# Fitting a nanobody to the helical face of a DUF465 protein

The surface this nanobody covers is built from helices, with leucines and an alanine set among charged side chains. It belongs to a DUF465 domain-containing protein from Acidobacteriota.

Target sequence: MSYESIKAELLKNDAEFKRLYQEHQDCEGRLESIQEQGNLSADEETQAKAIKLHKLALKDRMESIIRSHSAT

Starting nanobody, 124 residues long: QVQLVESGGSLVQPGGSLRLSCAASGRTFDVLIMGWFRQAPGKEREFVAAIGKISGSANYADSAKGRFTLSRDNTKNTVYLQMNSLKPDDTAVYYCAAVTLREVGGSFTSVFYWGQGTQVTVSS

Predicted complex (target, then binder):
Amino acid sequence: MSYESIKAELLKNDAEFKRLYQEHQDCEGRLESIQEQGNLSADEETQAKAIKLHKLALKDRMESIIRSHSAT
Amino acid sequence: QVQLVESGGSLVQPGGSLRLSCAASGRTFDVLIMGWFRQAPGKEREFVAAIGKISGSANYADSAKGRFTLSRDNTKNTVYLQMNSLKPDDTAVYYCAAVTLREVGGSFTSVFYWGQGTQVTVSS
């Protein structure tokens, strides 16, 4: 199966993958909102870095799940 | 329960290069992201670079782009930061970081682990 076919199947049928995907999308939205301000406080810069790392971790977990289905 | 040990910090001249290493031990199976932060005297700790276990794409702070390269060897649970074209502004204690995810009530939370740091000094 292609990468995109596995992802679509997981989004349809896997509860953990759905939650990971939704939280990843939420992180993208939060980062866009923070970065549109243009003049970030030190607190906002710290938040953005934490969100970016959380987003990367969510993505890495999702990629791991996709790879496990490729091996099946 | 992840322990991180940094190495490779040194004194170098401007324009020089250094390679930092960070080895993870303990419950490393759950470590998703590894990377580097730094803290200069009188400044807050700032992000430098991070890389995922599965997605081999590194993310860099603007100050590191084009000069620093982060790589990861999953068989050794180790990340390397190759720093080129070093400037005095790069002087800092460099901290290794590792990130795991914890799921509680259908939400995910990042959990951070930190090393003790390695000193990098760029001076003529």
């Amino acid at each position: 199966m292609s990468y995109e076919s596995i992802k679509a199947e997981l989004l349809k049928n896997d509860a953990e993958f759905k939650r990971l995907y939704q939280e990843h999308q939420d992180c993208e939205g939060r980062l866009e909102s923070i970065q549109e301000q243009g003049n970030l406080s030190a607190d906002e810069e710290t938040q953005a870095k934490a969100i970016k790392l959380h987003k990367l971790a969510l993505k890495d977990r999702m990629e791991s799940i996709i790879r496990s289905h490729s091996a099946t | 329960q992840v322990q991180l040990v940094e190495s490779g910090g040194s004194l170098v001249q401007p324009g020089g290069s250094l390679r930092l290493s960070c080895a993870a031990s303990g419950r490393t199976f759950d470590v998703l992201i590894m990377g580097w932060f730094r803290q200069a005297p009188g400044k807050e700790r700032e992000f430098v670079a991070a890389i995922g276990k599965i997605s081999g794409s590194a993310n860099y702070a603007d100050s590191a782009k084009g000069r620093f390269t982060l790589s990861r060897d999953n068989t050794k649970n180790t990340v390397y930061l190759q720093m080129n074209s070093l400037k005095p502004d790069d002087t800092a204690v460099y901290y290794c970081a590792a990130v795991t995810l914890r799921e509680v009530g259908g939400s995910f939370t990042s959990v951070f682990y930190w090393g003790q740091g390695t000193q990098v000094t760029v001076s003529s």

Every structure and binding change here comes from computation, not from measurement. Residues are numbered sequentially along each chain, without an antibody numbering scheme, and belong to the binder unless marked as the target's. Each variant is built on the baseline, the best design up to that point.

## CDR2 and CDR3 along the helices

The K53 backbone hydrogen-bonds to target D60, N59 rests on target L56, and F112 on target L53. Where does K53Y/N59R/F112L land relative to the baseline?

Below it, in the prediction. Y53 and R59 keep the old contacts, but L112 hardly reaches target L53. Losing the ring may cost useful packing, though the other edits could share the blame.

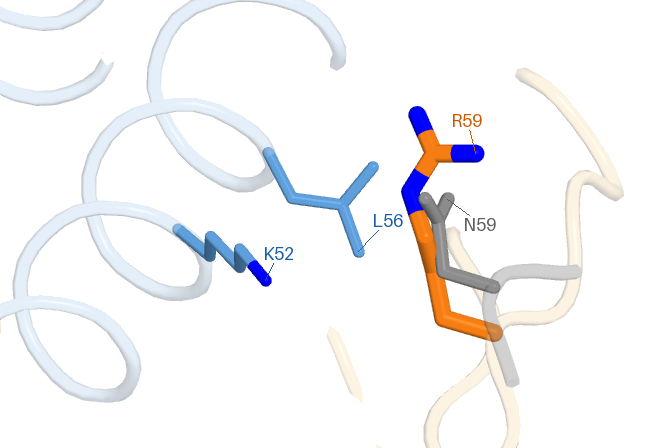
N59R beside target K52 and L56, with the old side chain gray, the new one orange and target residues blue. Only one of the repeated predictions is pictured each time, with dashes for its possible hydrogen bonds; the description keeps to bonds found in a majority of the models.

I54 lies against target D60, E63 and S64, and F108 against target R19, L20, E23 and L58. S110 hydrogen-bonds to target H54, and F112 covers target L53. Which way does I54L/F108L/S110N/F112D move binding?

Sharply downward, by the computation, with no reliable pose to inspect. Removing two rings and putting a charge beside a leucine are plausible causes.

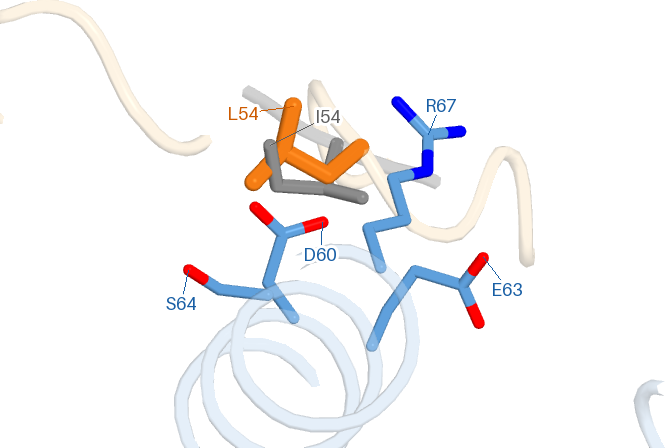
I54L with target D60, E63, S64 and R67.

L101 nestles among target A57, L58 and R61. Does L101F strengthen the hold?

No, predicted binding gets far weaker, and the model cannot place the binder with confidence. Since this edit comes alone, it suggests that the site suits a flexible leucine better than a broad, rigid ring.

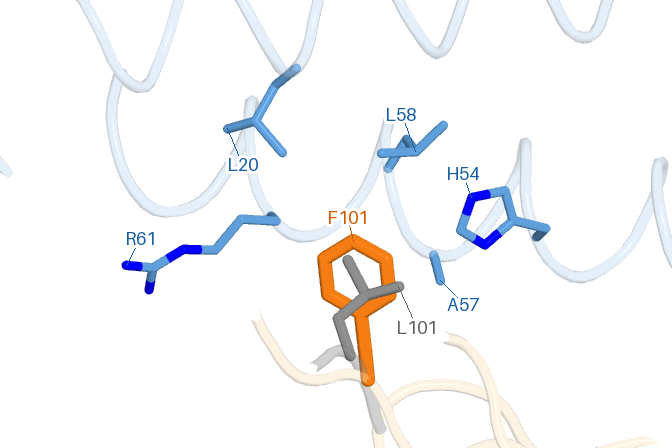
L101F among target L20, H54, A57, L58 and R61.

## Around the target's D60

L32 touches target A57, the backbones of K53 and I54 bond to target D60, and S107 grazes target E23. Does binding get worse or better with L32W/K53H/I54N/S107R?

Worse, the model predicts. W32 spreads onto target D60, R61 and S64, and N54 adds a hydrogen bond to target S64. However, N54 gives up packing on target D60 and E63, and N59 leaves target L56. The new contacts may not repay these losses.

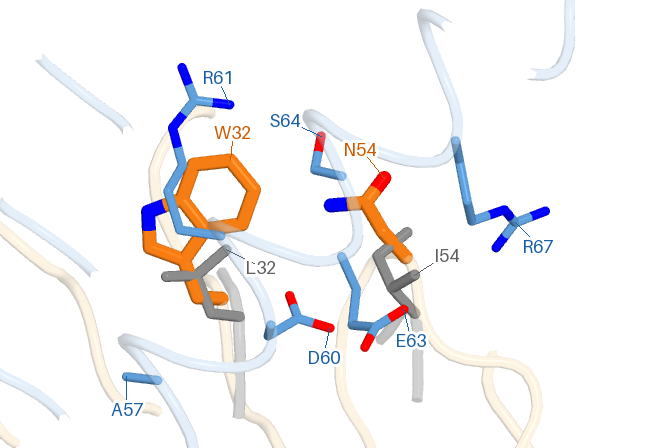
I54N and L32W with target A57, D60, R61, E63, S64 and R67.

V31 and S57 have no lasting target contact, I54 sits by target E63 and S64, and F112 is on target L53. True or false: V31I/I54T/S57D/F112W binds less tightly than the baseline.

False; it is predicted to bind more tightly and becomes the baseline. D57 forms a salt bridge with target K59, T54 lies against target E63 and R67, and W112 stays on target L53. I31 remains out of contact, and N59 slips off target L56. The charge pair and larger ring could both help, but neither is tested alone.

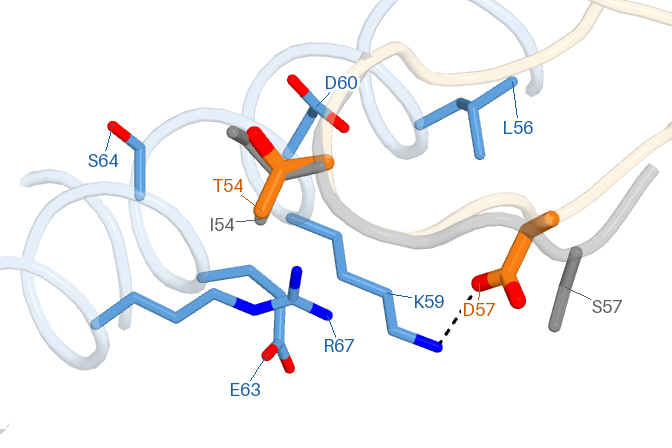
I54T and S57D with target L56, K59, D60, E63, S64 and R67.

## The margins of CDR3

G106 only skims target R19 and E23. Would swapping the baseline for G106D improve our hit?

No, it is a lateral move in the model and is not kept. D106 brushes target R19 without forming a salt bridge, so simply being near an opposite charge seems insufficient.

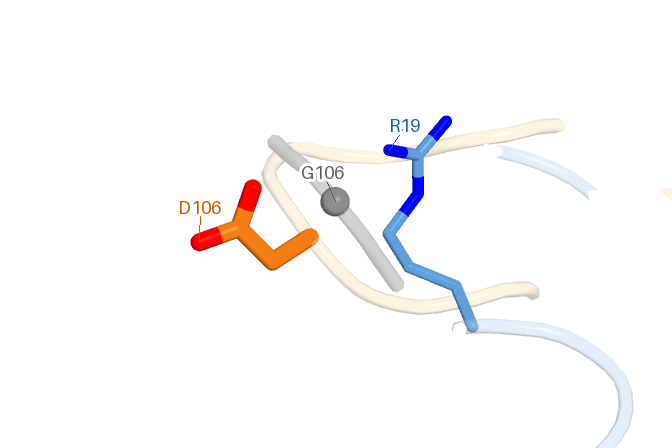
G106D near target R19.

V99 makes glancing contact with target A57. Where does V99I land?

Above the baseline in predicted binding, so it carries forward. I99 lightly touches target L53 as well as A57, while L32 loses a contact with target D60. The extra carbon may fill a small hydrophobic gap, although such faint contacts explain little.

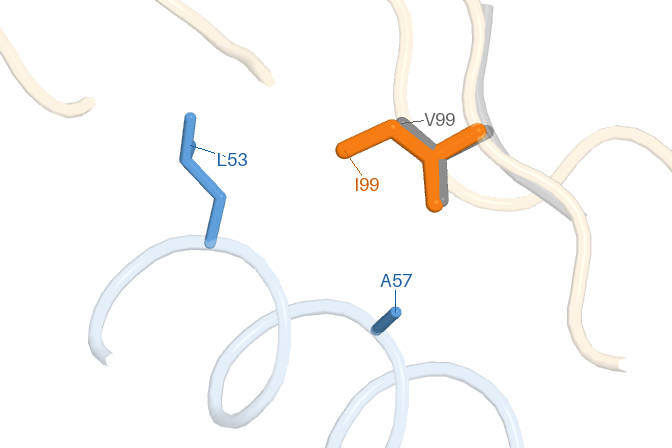
V99I beside target L53 and A57.

S107 is at the fringe of target E23. In which direction does S107G shift binding?

Neither way, as computed, and the baseline stays. G107 is just as peripheral, suggesting that the serine side chain contributes little. E103 no longer sits close to the like-charged target E16, but no gain follows.

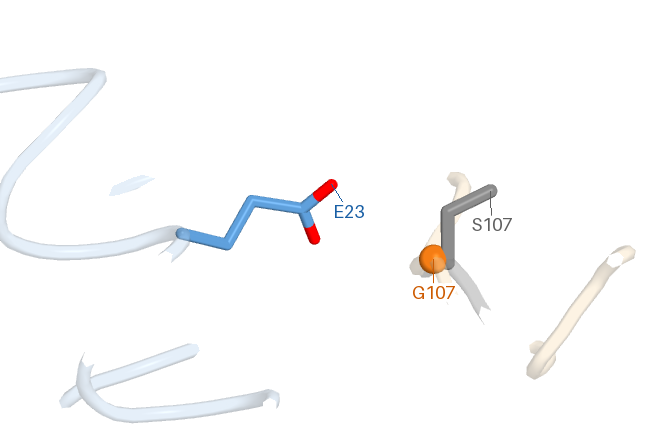
S107G near target E23.

## Polar contacts and hydrophobic packing

K53 and S55 make backbone bonds to target D60, E103 forms a salt bridge with target R19, and S110 bonds to target H54. Does K53E/S55G/E103Y/S110R tighten the grip?

No, modelled binding is much weaker, and no trustworthy pose emerges. The edits remove a charge pair, bring another acid near target D60 and replace a small serine with a long arginine. Any of these could be responsible.

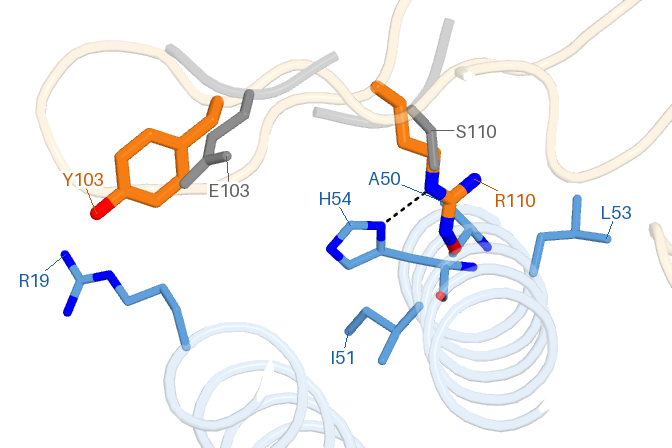
E103Y and S110R with target R19, A50, I51, L53 and H54.

I33 covers target L56 and A57, A50 grazes target L53, K53 bonds to target D60, and F108 reaches across to target L20 and L58. Is binding better or worse with I33V/A50R/K53Y/F108A?

Far worse, by prediction, and the pose is uncertain. Alanine cannot span the surface that F108 covers, and arginine may crowd position 50, but their effects cannot be separated.

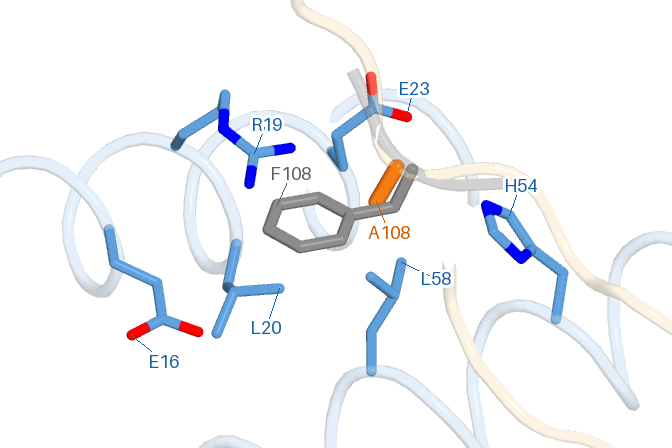
F108A with target E16, R19, L20, E23, H54 and L58.

I33 rests on target L56 and A57, T54 on target E63 and R67, and G106 skirts target R19 and E23. True or false: I33V/T54V/G106S binds less tightly than the baseline.

False; computed binding is roughly equal, and the baseline stands. V33 and V54 preserve the old contacts, V54 adds target S64, and S106 stays marginal. Both valines are branched near the backbone, like the residues they replace, which may explain the tolerance.

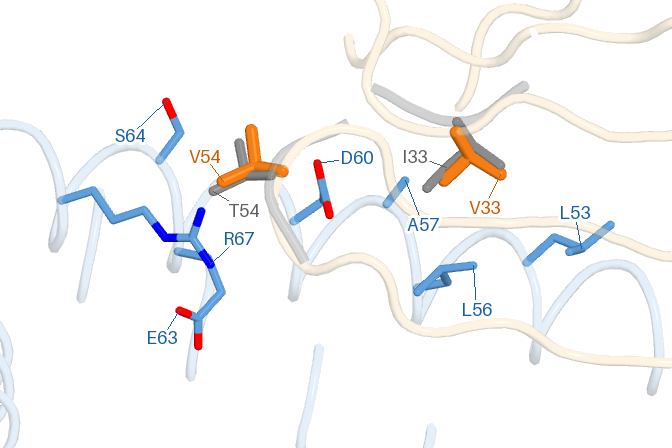
T54V and I33V with target L53, L56, A57, D60, E63, S64 and R67.

K53 holds target D60 through its backbone. Would adopting K53V improve the design?

No, the prediction is about level, so lysine stays. V53 makes the same bond, and T54 gains another to target D60. The backbone appears to matter more here than the positive charge.

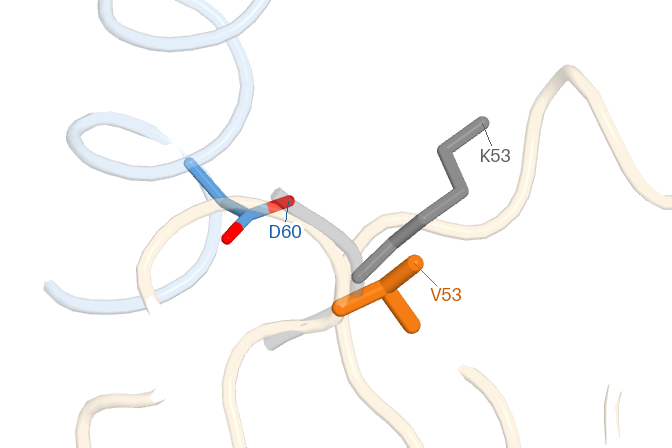
K53V beside target D60.

A50 is just within reach of target L53, L101 sits on target A57 and L58, E103 pairs with target R19, and F108 covers target L20 and its neighbours. Where does A50P/L101R/E103M/F108W land?

Far below the baseline in the model, with no dependable pose. Likely suspects include a buried charge at 101, the missing salt bridge, extra bulk at 108 and a proline disturbing the strand.

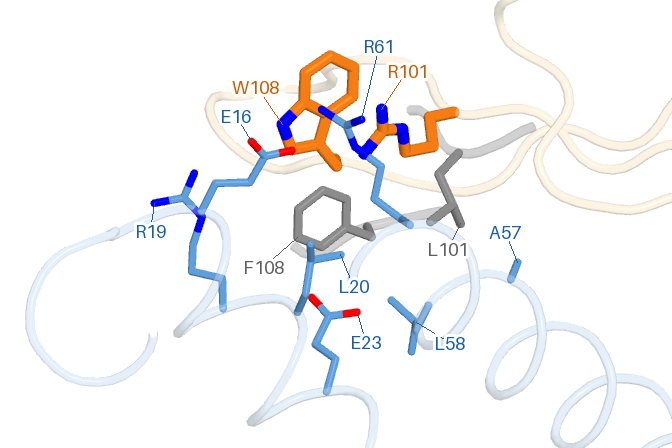
F108W and L101R, laid onto the earlier design's pose, with target E16, R19, L20, E23, A57, L58 and R61.

## CDR1 and its neighbours

L32 now leans on target A57 and R61. Which way does L32F take binding?

Steeply down, according to the prediction, even though F32 keeps both contacts and adds target D60. The contacts alone do not explain the drop. A large ring may sit poorly beside these charged residues, which would also fit the earlier W32 variant.

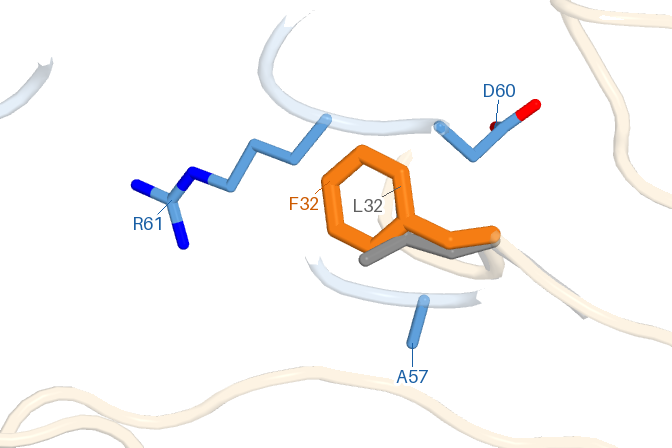
L32F with target A57, D60 and R61.

L32 touches target A57 and R61, I33 touches target L56 and A57, and N59 has no stable partner. Does L32N/I33V/N59I strengthen the hold?

Yes, predicted binding strengthens, and this becomes the baseline. N32 hydrogen-bonds to target D60 and R61, a natural role for an amide that can both donate and accept. I59 settles on target K52 and L53, while V33 keeps the old contacts. Valine at 33 was part of a neutral variant earlier, so the other two edits are the likelier contributors.

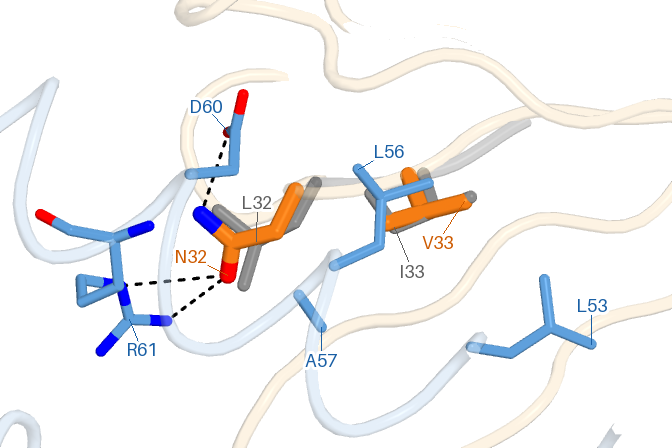
L32N and I33V with target L53, L56, A57, D60 and R61.

V33 sits on target L56 and A57, G52 barely meets target L56 and D60, and D57 pairs with target K59. Does V33T/G52W/D57G make binding worse or better?

Much worse, the model says. W52 gains packing on target L56 and K59, but T33 loses target A57, the salt bridge disappears, and the S55 backbone releases target D60. The tryptophan may be nudging the loop aside, though all three edits could contribute.

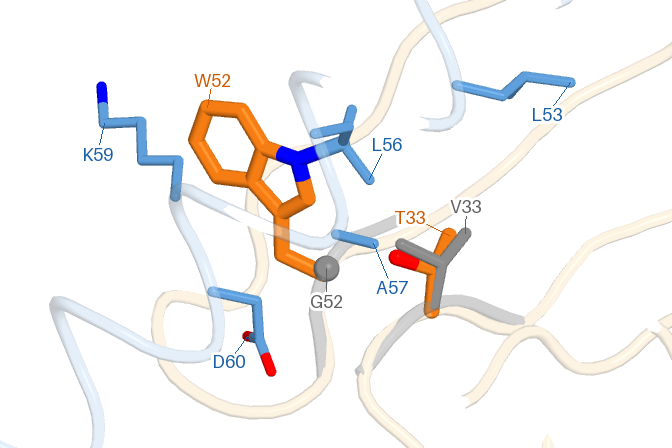
V33T and G52W with target L53, L56, A57, K59 and D60.

## The whole interface

The best design carries V31I/L32N/I33V/I54T/S57D/N59I/V99I/F112W. It is predicted to bind far better than the start, and its modelled interface is confident.

Final sequence: QVQLVESGGSLVQPGGSLRLSCAASGRTFDINVMGWFRQAPGKEREFVAAIGKTSGDAIYADSAKGRFTLSRDNTKNTVYLQMNSLKPDDTAVYYCAAITLREVGGSFTSVWYWGQGTQVTVSS

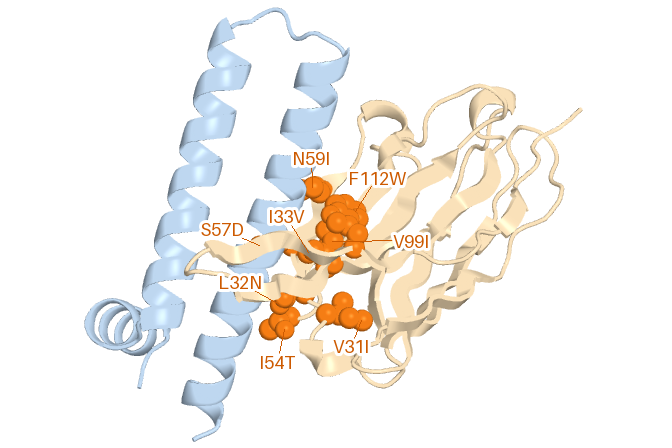
The final complex, with the target pale blue, the binder pale orange and side chains that differ from the start as orange spheres.

The predictions favor hydrophobic cover for the target's leucines and alanine. F37, F47, I59 and W112 surround target L53, with I99 at the margin, and V33 covers target L56 and A57. L101 and F108 meet at target L58, with F108 extending to target L20.

Around that core they favor compact polar partners: N32 for target D60 and R61, the backbone of 53–55 for target D60, and S110 for target H54. Acids at 57 and 103 pair with target K59 and R19. Threonine or valine suits 54, while 53, 106 and 107 tolerate the changes tried singly.

The clearest things to avoid are phenylalanine at 32 and at 101. Replacing F108, removing the ring at 112, losing either salt bridge and enlarging 50 or 52 also accompany weaker predicted binding, though only alongside other edits.